Mutating a nanobody against a Streptomyces anti-sigma factor antagonist

The target is an anti-sigma factor antagonist from Streptomyces, possibly a single domain of the full protein.

Target sequence: MSPMEAVSRTGEARASREDRLLVVNRGGGRPGTVLLTLDGELDHDTVKPLRTALEESTGAARVVVDCSGLRFCDSTGLNVLLRTRLRLLTEGGRMDLAGLRSPVRRIFEITGALNVFRVYDDADAALADTGTGN

The site spans a helical stretch from Asn79 to Thr90, the strand residue Arg94, and a run of loop and helix from Gly112 to Arg118.

Our binder is a nanobody with three binding loops, CDR1 to CDR3, numbered sequentially along the chain rather than by an antibody scheme.

Starting sequence: QVQLQESGGGLVQAGGSLRLSCVASGRSISGHLTVWFRQAPGKERKFVAAIYGDLTNYAESVKGRFTISRDNAKNTVHLQMNSLKPEDTAVYYCHSSNYRRGEEYWGKGTQVTVSS

Predicted structure:
């Protein structure tokens, strides 16, 4: 795999054991933007595919995580997202969320995580917003 | 409604320590993402350290020397700076944000000068 082929991760999918979580790189439609789509349950047993995809995206200027298919999230899943947000901030990047649905959205509200993330109604809205900001 | 006031800067010799404070007046910033940035003359503002809840992160150049902490009772975030080096010389800015509430605040900065 050449370095040029390794840069394009669009279409790559990573699944947890027993397929409880699927993470798909959909591509952000522009250089430096990564869109990751989550489907399933995010918890201490399923977090590895998301952690791996986020680590592979560290050099991106922007990571959008589409949570519209996310049906469950525990503190481990939330912490992976928060740590990644802080890591990208260190390098001048940003991390945005899209499509948070109840009951997962309520967990983010109760824990205060909505204070840290910009949250869009859906991935299309997130990708259409090309504004700067941290 | 919220104003951030940095303090604790000054002139110090290399190897010395300073403790910066960012005091918020008005609403509590305990639920905010709070970040220290620094800006050397003629340079872009650079990340130093961040705190949100119990999570912290540091620029590689300051790890092991600087510690960010929060005192919610005083609505204050601190930056303890040890083993200071001349390259730490900069104006240090406190930034605090809460995206759910649409709030973003900057302090006016405090000068830190480290002499050799």
């Amino acid at each position: 795999m050449s370095p040029m082929e390794a840069v394009s991760r669009t279409g790559e999918a990573r699944a947890s054991r027993e397929d409880r979580l699927l993470v798909v790189n959909r591509g952000g439609g522009r250089p430096g933007t990564v869109l990751l789509t989550l489907d399933g349950e995010l918890d201490h047993d399923t977090v590895k595919p998301l952690r791996t995809a986020l680590e592979e995206s560290t050099g991106a200027a922007r990571v959008v995580v589409d949570c519209s298919g996310l049906r469950f999230c525990d503190s481990t899943g939330l912490n992976v997202l928060l740590r990644t947000r802080l890591r990208l901030l260190t390098e001048g990047g940003r991390m945005d969320l899209a499509g948070l649905r109840s009951p997962v959205r309520r967990i983010f509200e109760i824990t205060g995580a909505l204070n840290v993330f910009r949250v869009y109604d859906d991935a299309d809205a997130a990708l259409a917003d090309t504004g700067t900001g941290n | 409604q919220v104003q951030l006031q940095e303090s604790g800067g000054g002139l110090v010799q290399a190897g010395g320590s300073l403790r910066l404070s960012c005091v918020a007046s008005g609403r509590s910033i305990s639920g905010h993402l709070t970040v220290w940035f620094r800006q050397a003359p003629g340079k872009e503002r650079k990340f130093v350290a961040a705190i949100y809840g119990d999570l912290t992160n540091y620029a590689e150049s300051v790890k092991g020397r600087f510690t960010i902490s929060r005192d919610n009772a005083k609505n204050t975030v601190h930056l303890q700076m040890n083993s200071l080096k001349p390259e730490d010389t900069a104006v240090y800015y406190c930034h605090s944000s809460n995206y759910r509430r649409g709030e973003e605040y900057w302090g006016k900065g405090t000068q830190v000068t480290v002499s050799s």

All structures and effects on binding here are computed estimates, untested by experiment. Each mutant is made from, and compared with, the best design so far, called the reference.

1. Would aspartate in place of Leu33 in CDR1, with phenylalanine in place of Tyr99 in CDR3, tighten or loosen the grip on the target? Result: Loosen it, by prediction. Neither this mutant nor the starting design settles into a reliable position on the target, so the comparison is uncertain and contacts cannot explain it. We keep the starting design.

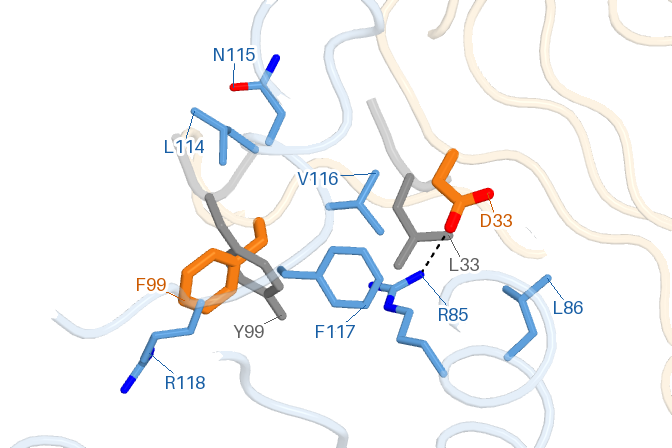
The binder's Leu33-to-aspartate and Tyr99-to-phenylalanine mutations near target Arg85, Leu86 and Leu114 to Arg118, with old side chains gray, new ones orange and target residues blue. In every panel, a dashed line is a polar contact in that particular model; some don't hold up in repeat predictions, and the text doesn't count them.

2. Could phenylalanine in place of Tyr52 in CDR2, with glutamate in place of Tyr99, give the binder a tighter hold? Result: Yes, a far tighter predicted hold. A well-defined complex now appears. Phe52 lies against the target's Leu78, Leu82, Gly112, Ala113 and Val116, a largely nonpolar patch that plausibly suits a ring without a hydroxyl. Glu99 forms a salt bridge with target Arg85, touches Val116 and Phe117, and makes a backbone-to-backbone hydrogen bond with Asn115. Both look useful, but we cannot divide the credit. This mutant becomes the reference.

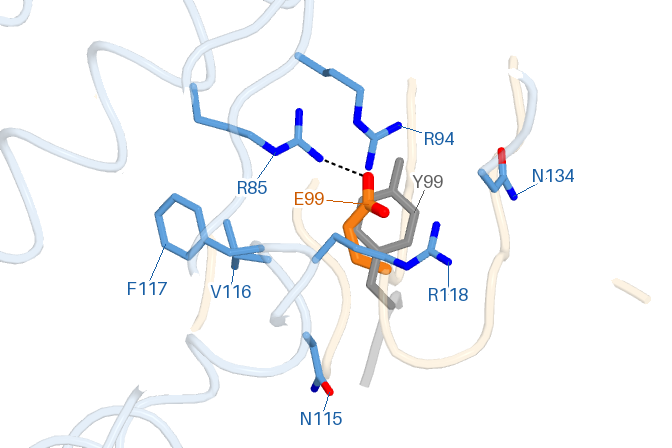
Glutamate in place of binder Tyr99, with target Arg85, Arg94 and Asn115 to Arg118.

3. How does leucine in place of Arg101 in CDR3 look for binding? Result: Unremarkable, with predicted binding about the same. Neither side chain makes lasting contact with the target, which probably explains why losing the charge matters so little. Arg101 stays.

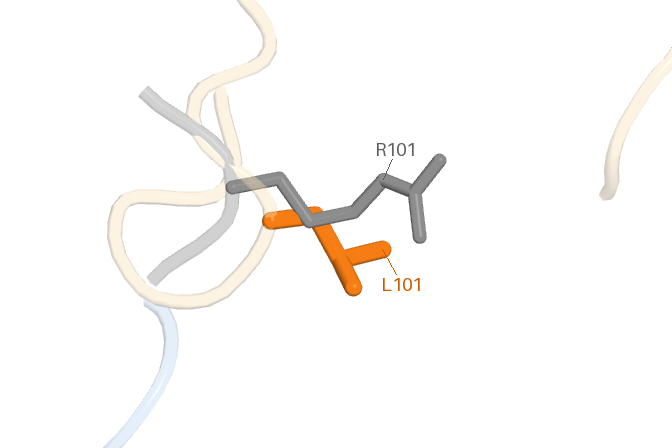
Leucine in place of binder Arg101, with no target residue close enough to draw.

4. Is binding enhanced by tyrosine in place of Leu33, together with glycine in place of Tyr58 in CDR2? Result: No, it is greatly diminished in the model. In the reference, Leu33 nestles against target Leu82, Arg85 and Val116, while Tyr58 only grazes Arg83. The mutant has no dependable binding position. A bulky ring may crowd the space at 33, or glycine may slacken CDR2, and we cannot tell which. Both mutations are dropped.

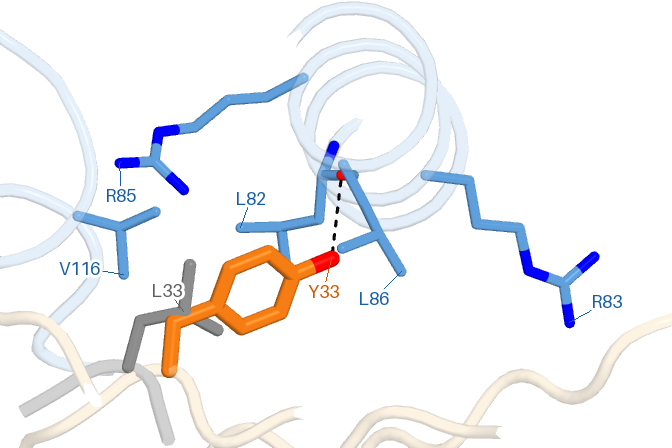
Tyrosine in place of binder Leu33, with target Leu82, Arg83, Arg85, Leu86 and Val116.

5. Is phenylalanine in place of Ala50 in CDR2 likely to be harmful to binding? Result: Yes, it is predicted to be harmful. Alanine touches target Leu86, and the ring reaches Leu82 as well. The binder's Leu33 and Phe47 also gain contacts, with Leu86 and Arg83 respectively, but its Gly31 loses a backbone hydrogen bond to target Asn115. Perhaps the added bulk nudges CDR1 out of place. More contact need not mean a better fit, and we keep alanine.

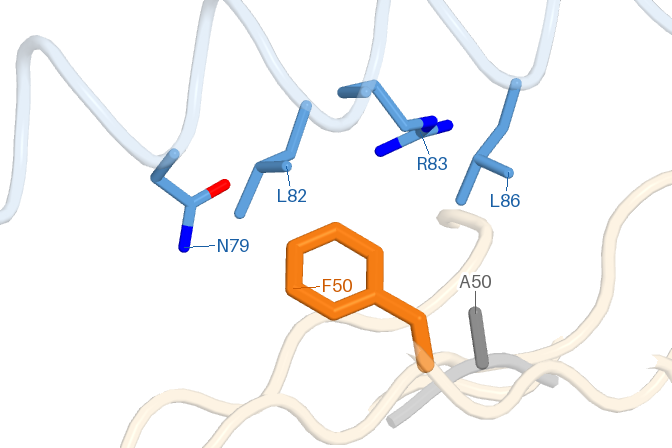
Phenylalanine in place of binder Ala50, with target Asn79, Leu82, Arg83 and Leu86.

6. Does alanine in place of Gly102 in CDR3 do anything to binding at all? Result: Not really, it is computed to be neutral. Neither residue engages the target consistently, and a new contact between binder Leu33 and target Leu86 brings no evident benefit. The reference stands.

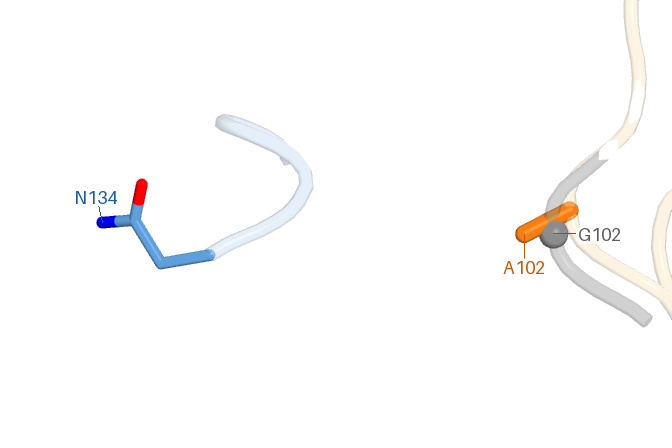
Alanine in place of binder Gly102, with target Asn134.

7. Would isoleucine in place of Leu55 in CDR2 tighten or loosen the grip? Result: Tighten it, the model says. Leucine rests against target Leu78, whereas isoleucine meets Thr111, and binder Ala50 loses touch with target Leu86. Branching closer to the backbone may suit the local shape, though these contacts do not clearly explain the gain. Ile55 joins the reference.

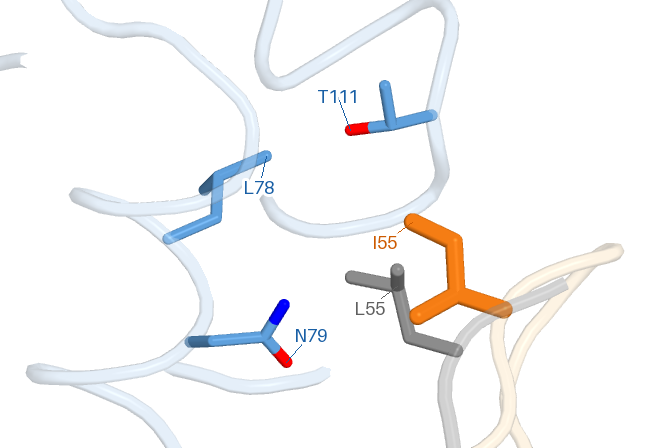
Isoleucine in place of binder Leu55, with target Leu78, Asn79 and Thr111.

8. Could leucine in place of Phe52 give the binder a tighter hold? Result: No, a far looser hold is predicted. The ring spans target Leu82, Thr111, Gly112, Ala113 and Val116, and leucine retains only Val116. Other contacts rearrange, with gains at target Leu86 and Thr90 and losses at Leu82, Arg85 and Leu86. Being hydrophobic is apparently not enough here, and the breadth of the ring seems to matter. Phe52 stays.

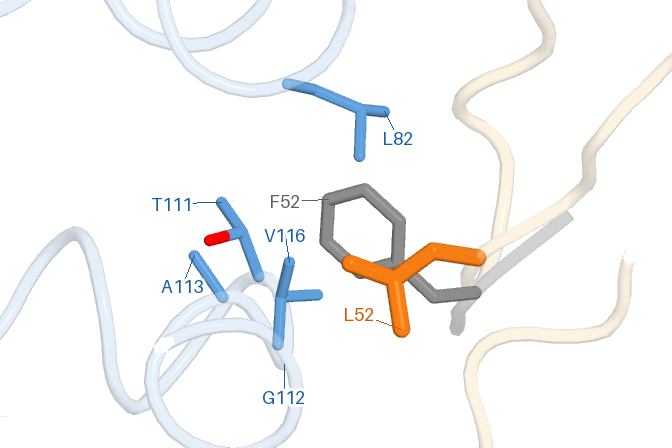
Leucine in place of binder Phe52, with target Leu82, Thr111, Gly112, Ala113 and Val116.

9. How does aspartate in place of Gly31 in CDR1, with leucine in place of Ile55, look for binding? Result: Unremarkable, with little predicted change. Asp31 preserves the hydrogen bond to target Asn115, which uses the binder's backbone and needs no particular side chain. Leu55 only brushes target Leu78 and Thr111, where isoleucine sat against Thr111. Binder Arg100 also nears the like-charged target Arg105, and binder His95 leaves target Leu89. Since isoleucine beat leucine earlier, opposing effects may be cancelling. Neither mutation is kept.

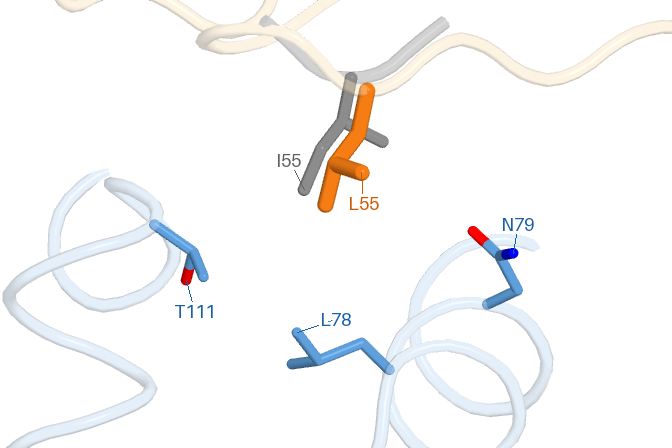
Leucine in place of binder Ile55, with target Leu78, Asn79 and Thr111.

10. Is binding enhanced by methionine in place of Thr34 in CDR1, together with leucine in place of Arg101? Result: Yes, predicted binding is enhanced. Neither position holds a steady target contact before or after, yet the nanobody shifts on the target. Its Leu33 trades Leu82, Arg85 and Val116 for Leu86, and its framework residue Phe47 gains Leu89 and Thr90. The effect seems indirect, perhaps through loop shape. Leu101 alone was neutral in an earlier reference, which hints at a role for Met34, but methionine is not tested alone. Both are carried forward.

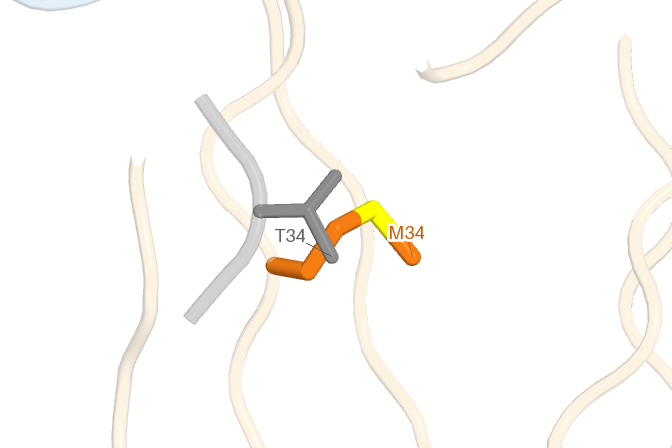
Methionine in place of binder Thr34, with no target residue close enough to draw.

11. Is serine in place of Asn57 in CDR2 likely to be harmful to binding? Result: No, it is expected to be beneficial. Both residues touch target Leu86 and hydrogen-bond to its backbone. Serine gives up asparagine's contact with Arg87 and hydrogen bond to Thr90, while binder Glu99 gains contact with target Arg118. A smaller side chain may let the binder sit more comfortably against the helix. Ser57 enters the reference.

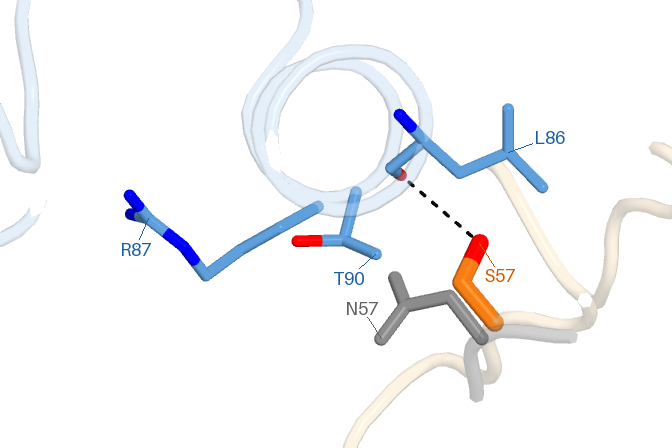
Serine in place of binder Asn57, with target Leu86, Arg87 and Thr90.

12. Does glutamate in place of Ile55 do anything to binding at all? Result: Yes, it weakens predicted binding. In the current reference, Ile55 lies across target Leu82, Arg83 and Leu86. Glutamate forms a salt bridge with Arg83 but abandons both leucines, and binder Ala50 loses Leu86 too. The charge pair apparently cannot repay the lost hydrophobic contact, so we retain Ile55.

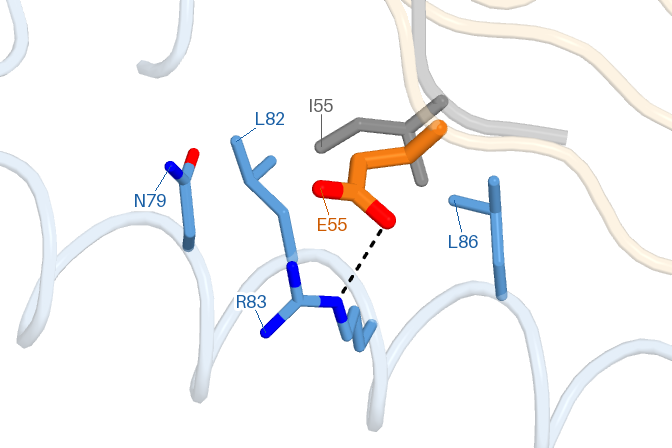
Glutamate in place of binder Ile55, with target Asn79, Leu82, Arg83 and Leu86.

13. Would glycine in place of Ser97, with phenylalanine in place of Arg100, both in CDR3, tighten or loosen the grip? Result: Loosen it greatly, according to the model. Ser97 only skims target Asn115, and glycine makes no lasting contact. Arg100 touches Leu114 and hydrogen-bonds to Asn115, whereas Phe100 moves over to Arg94, Arg118 and Gly133, with a backbone hydrogen bond to Arg118. The binder shifts and picks up other contacts, but its Phe52 leaves target Leu86, its Asn98 leaves Asn115, and its Glu99 loses the backbone bond to Asn115. Either mutation could be unseating the loop, and neither is kept.

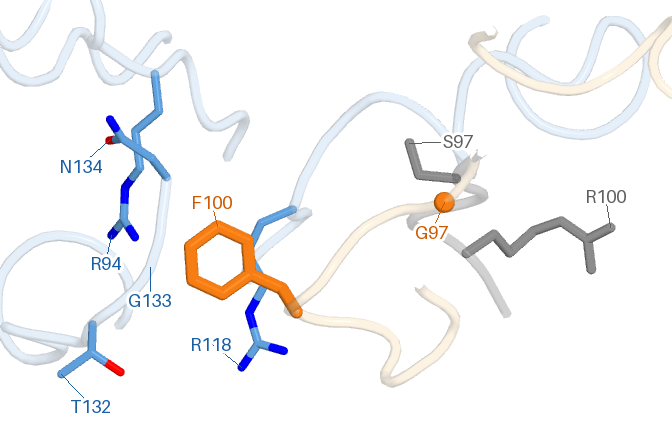
Glycine and phenylalanine in place of binder Ser97 and Arg100, with the old binder laid onto the new pose beside target Arg94, Arg118 and Thr132 to Asn134.

14. Could glutamine in place of Arg100 give the binder a tighter hold? Result: No, the modelled hold stays similar. Glutamine keeps the contact with target Leu114 but loses the hydrogen bond to Asn115. Neither that bond nor the positive charge seems essential. The reference keeps Arg100.

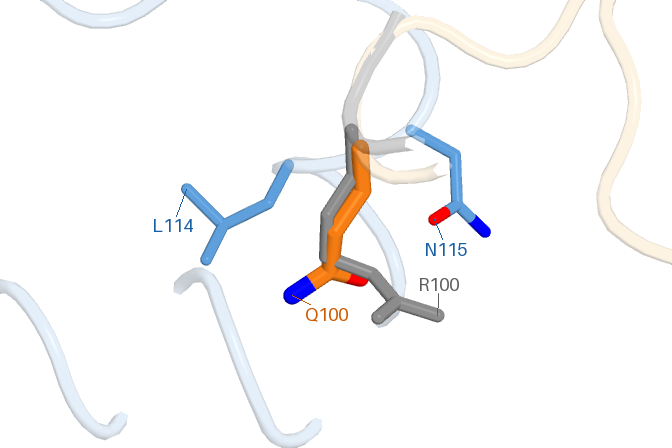
Glutamine in place of binder Arg100, with target Leu114 and Asn115.

15. How does threonine in place of Glu99 look for binding? Result: Very poor; predicted binding deteriorates sharply. Glu99 by now forms salt bridges with target Arg85, Arg94 and Arg118. Threonine keeps the backbone bond to Asn115, adds another hydrogen bond to that residue's backbone and still touches Val116 and Phe117. The salt bridges vanish, however, as does binder Ala50's contact with target Leu86. A short, neutral side chain apparently cannot replace a carboxylate among arginines. Glu99 stays.

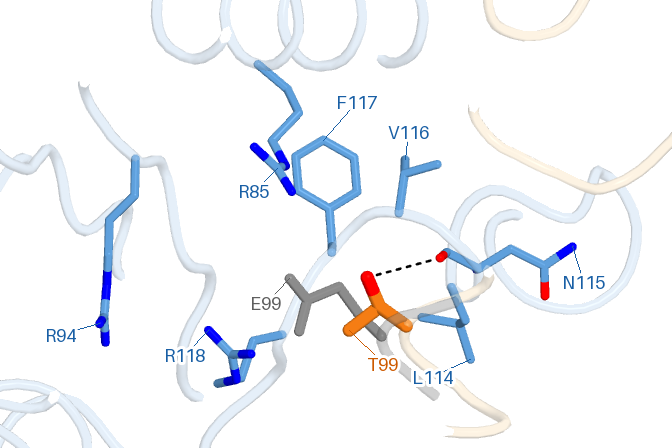
Threonine in place of binder Glu99, with target Arg85, Arg94 and Leu114 to Arg118.

The best design overall is mutant 11, carrying Met34, Phe52, Ile55, Ser57, Glu99 and Leu101. It has a confidently modelled interface and is predicted to bind far better than the starting design.

Final sequence: QVQLQESGGGLVQAGGSLRLSCVASGRSISGHLMVWFRQAPGKERKFVAAIFGDITSYAESVKGRFTISRDNAKNTVHLQMNSLKPEDTAVYYCHSSNERLGEEYWGKGTQVTVSS

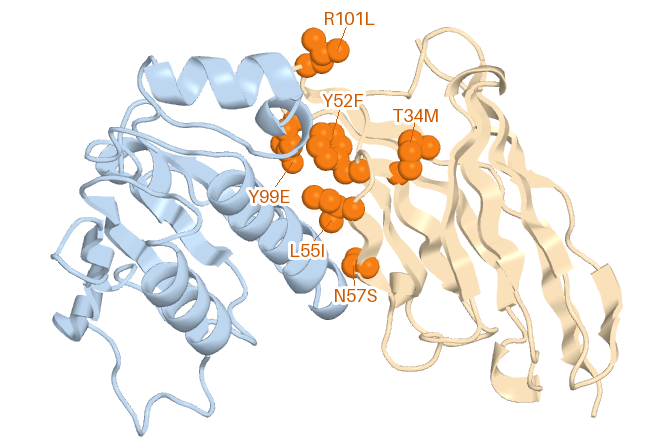
The whole final complex, with the target pale blue, the binder pale orange and side chains that differ from the start as orange spheres.

So what does this target want from a binder? The predictions favor glutamate at binder position 99, facing the target's Arg85, Arg94 and Arg118, and a broad nonpolar ring at 52, over Leu82, Leu86 and Val116. They favor isoleucine at 55 and a small polar serine at 57. Binder Leu33, Phe47 and Ala50 complete the cover of the target helix, while Gly31 and Asn98 to Arg100 hold the region around target Asn115. Met34 and Leu101 help as a pair, seemingly indirectly, and positions 100 to 102 tolerate some change.

The predictions argue against bulk at 50, leucine at 52, a negative charge at 55 and loss of the carboxylate at 99. The paired mutations involving 33, and those at 97 and 100, also call for caution, though their individual effects remain unresolved.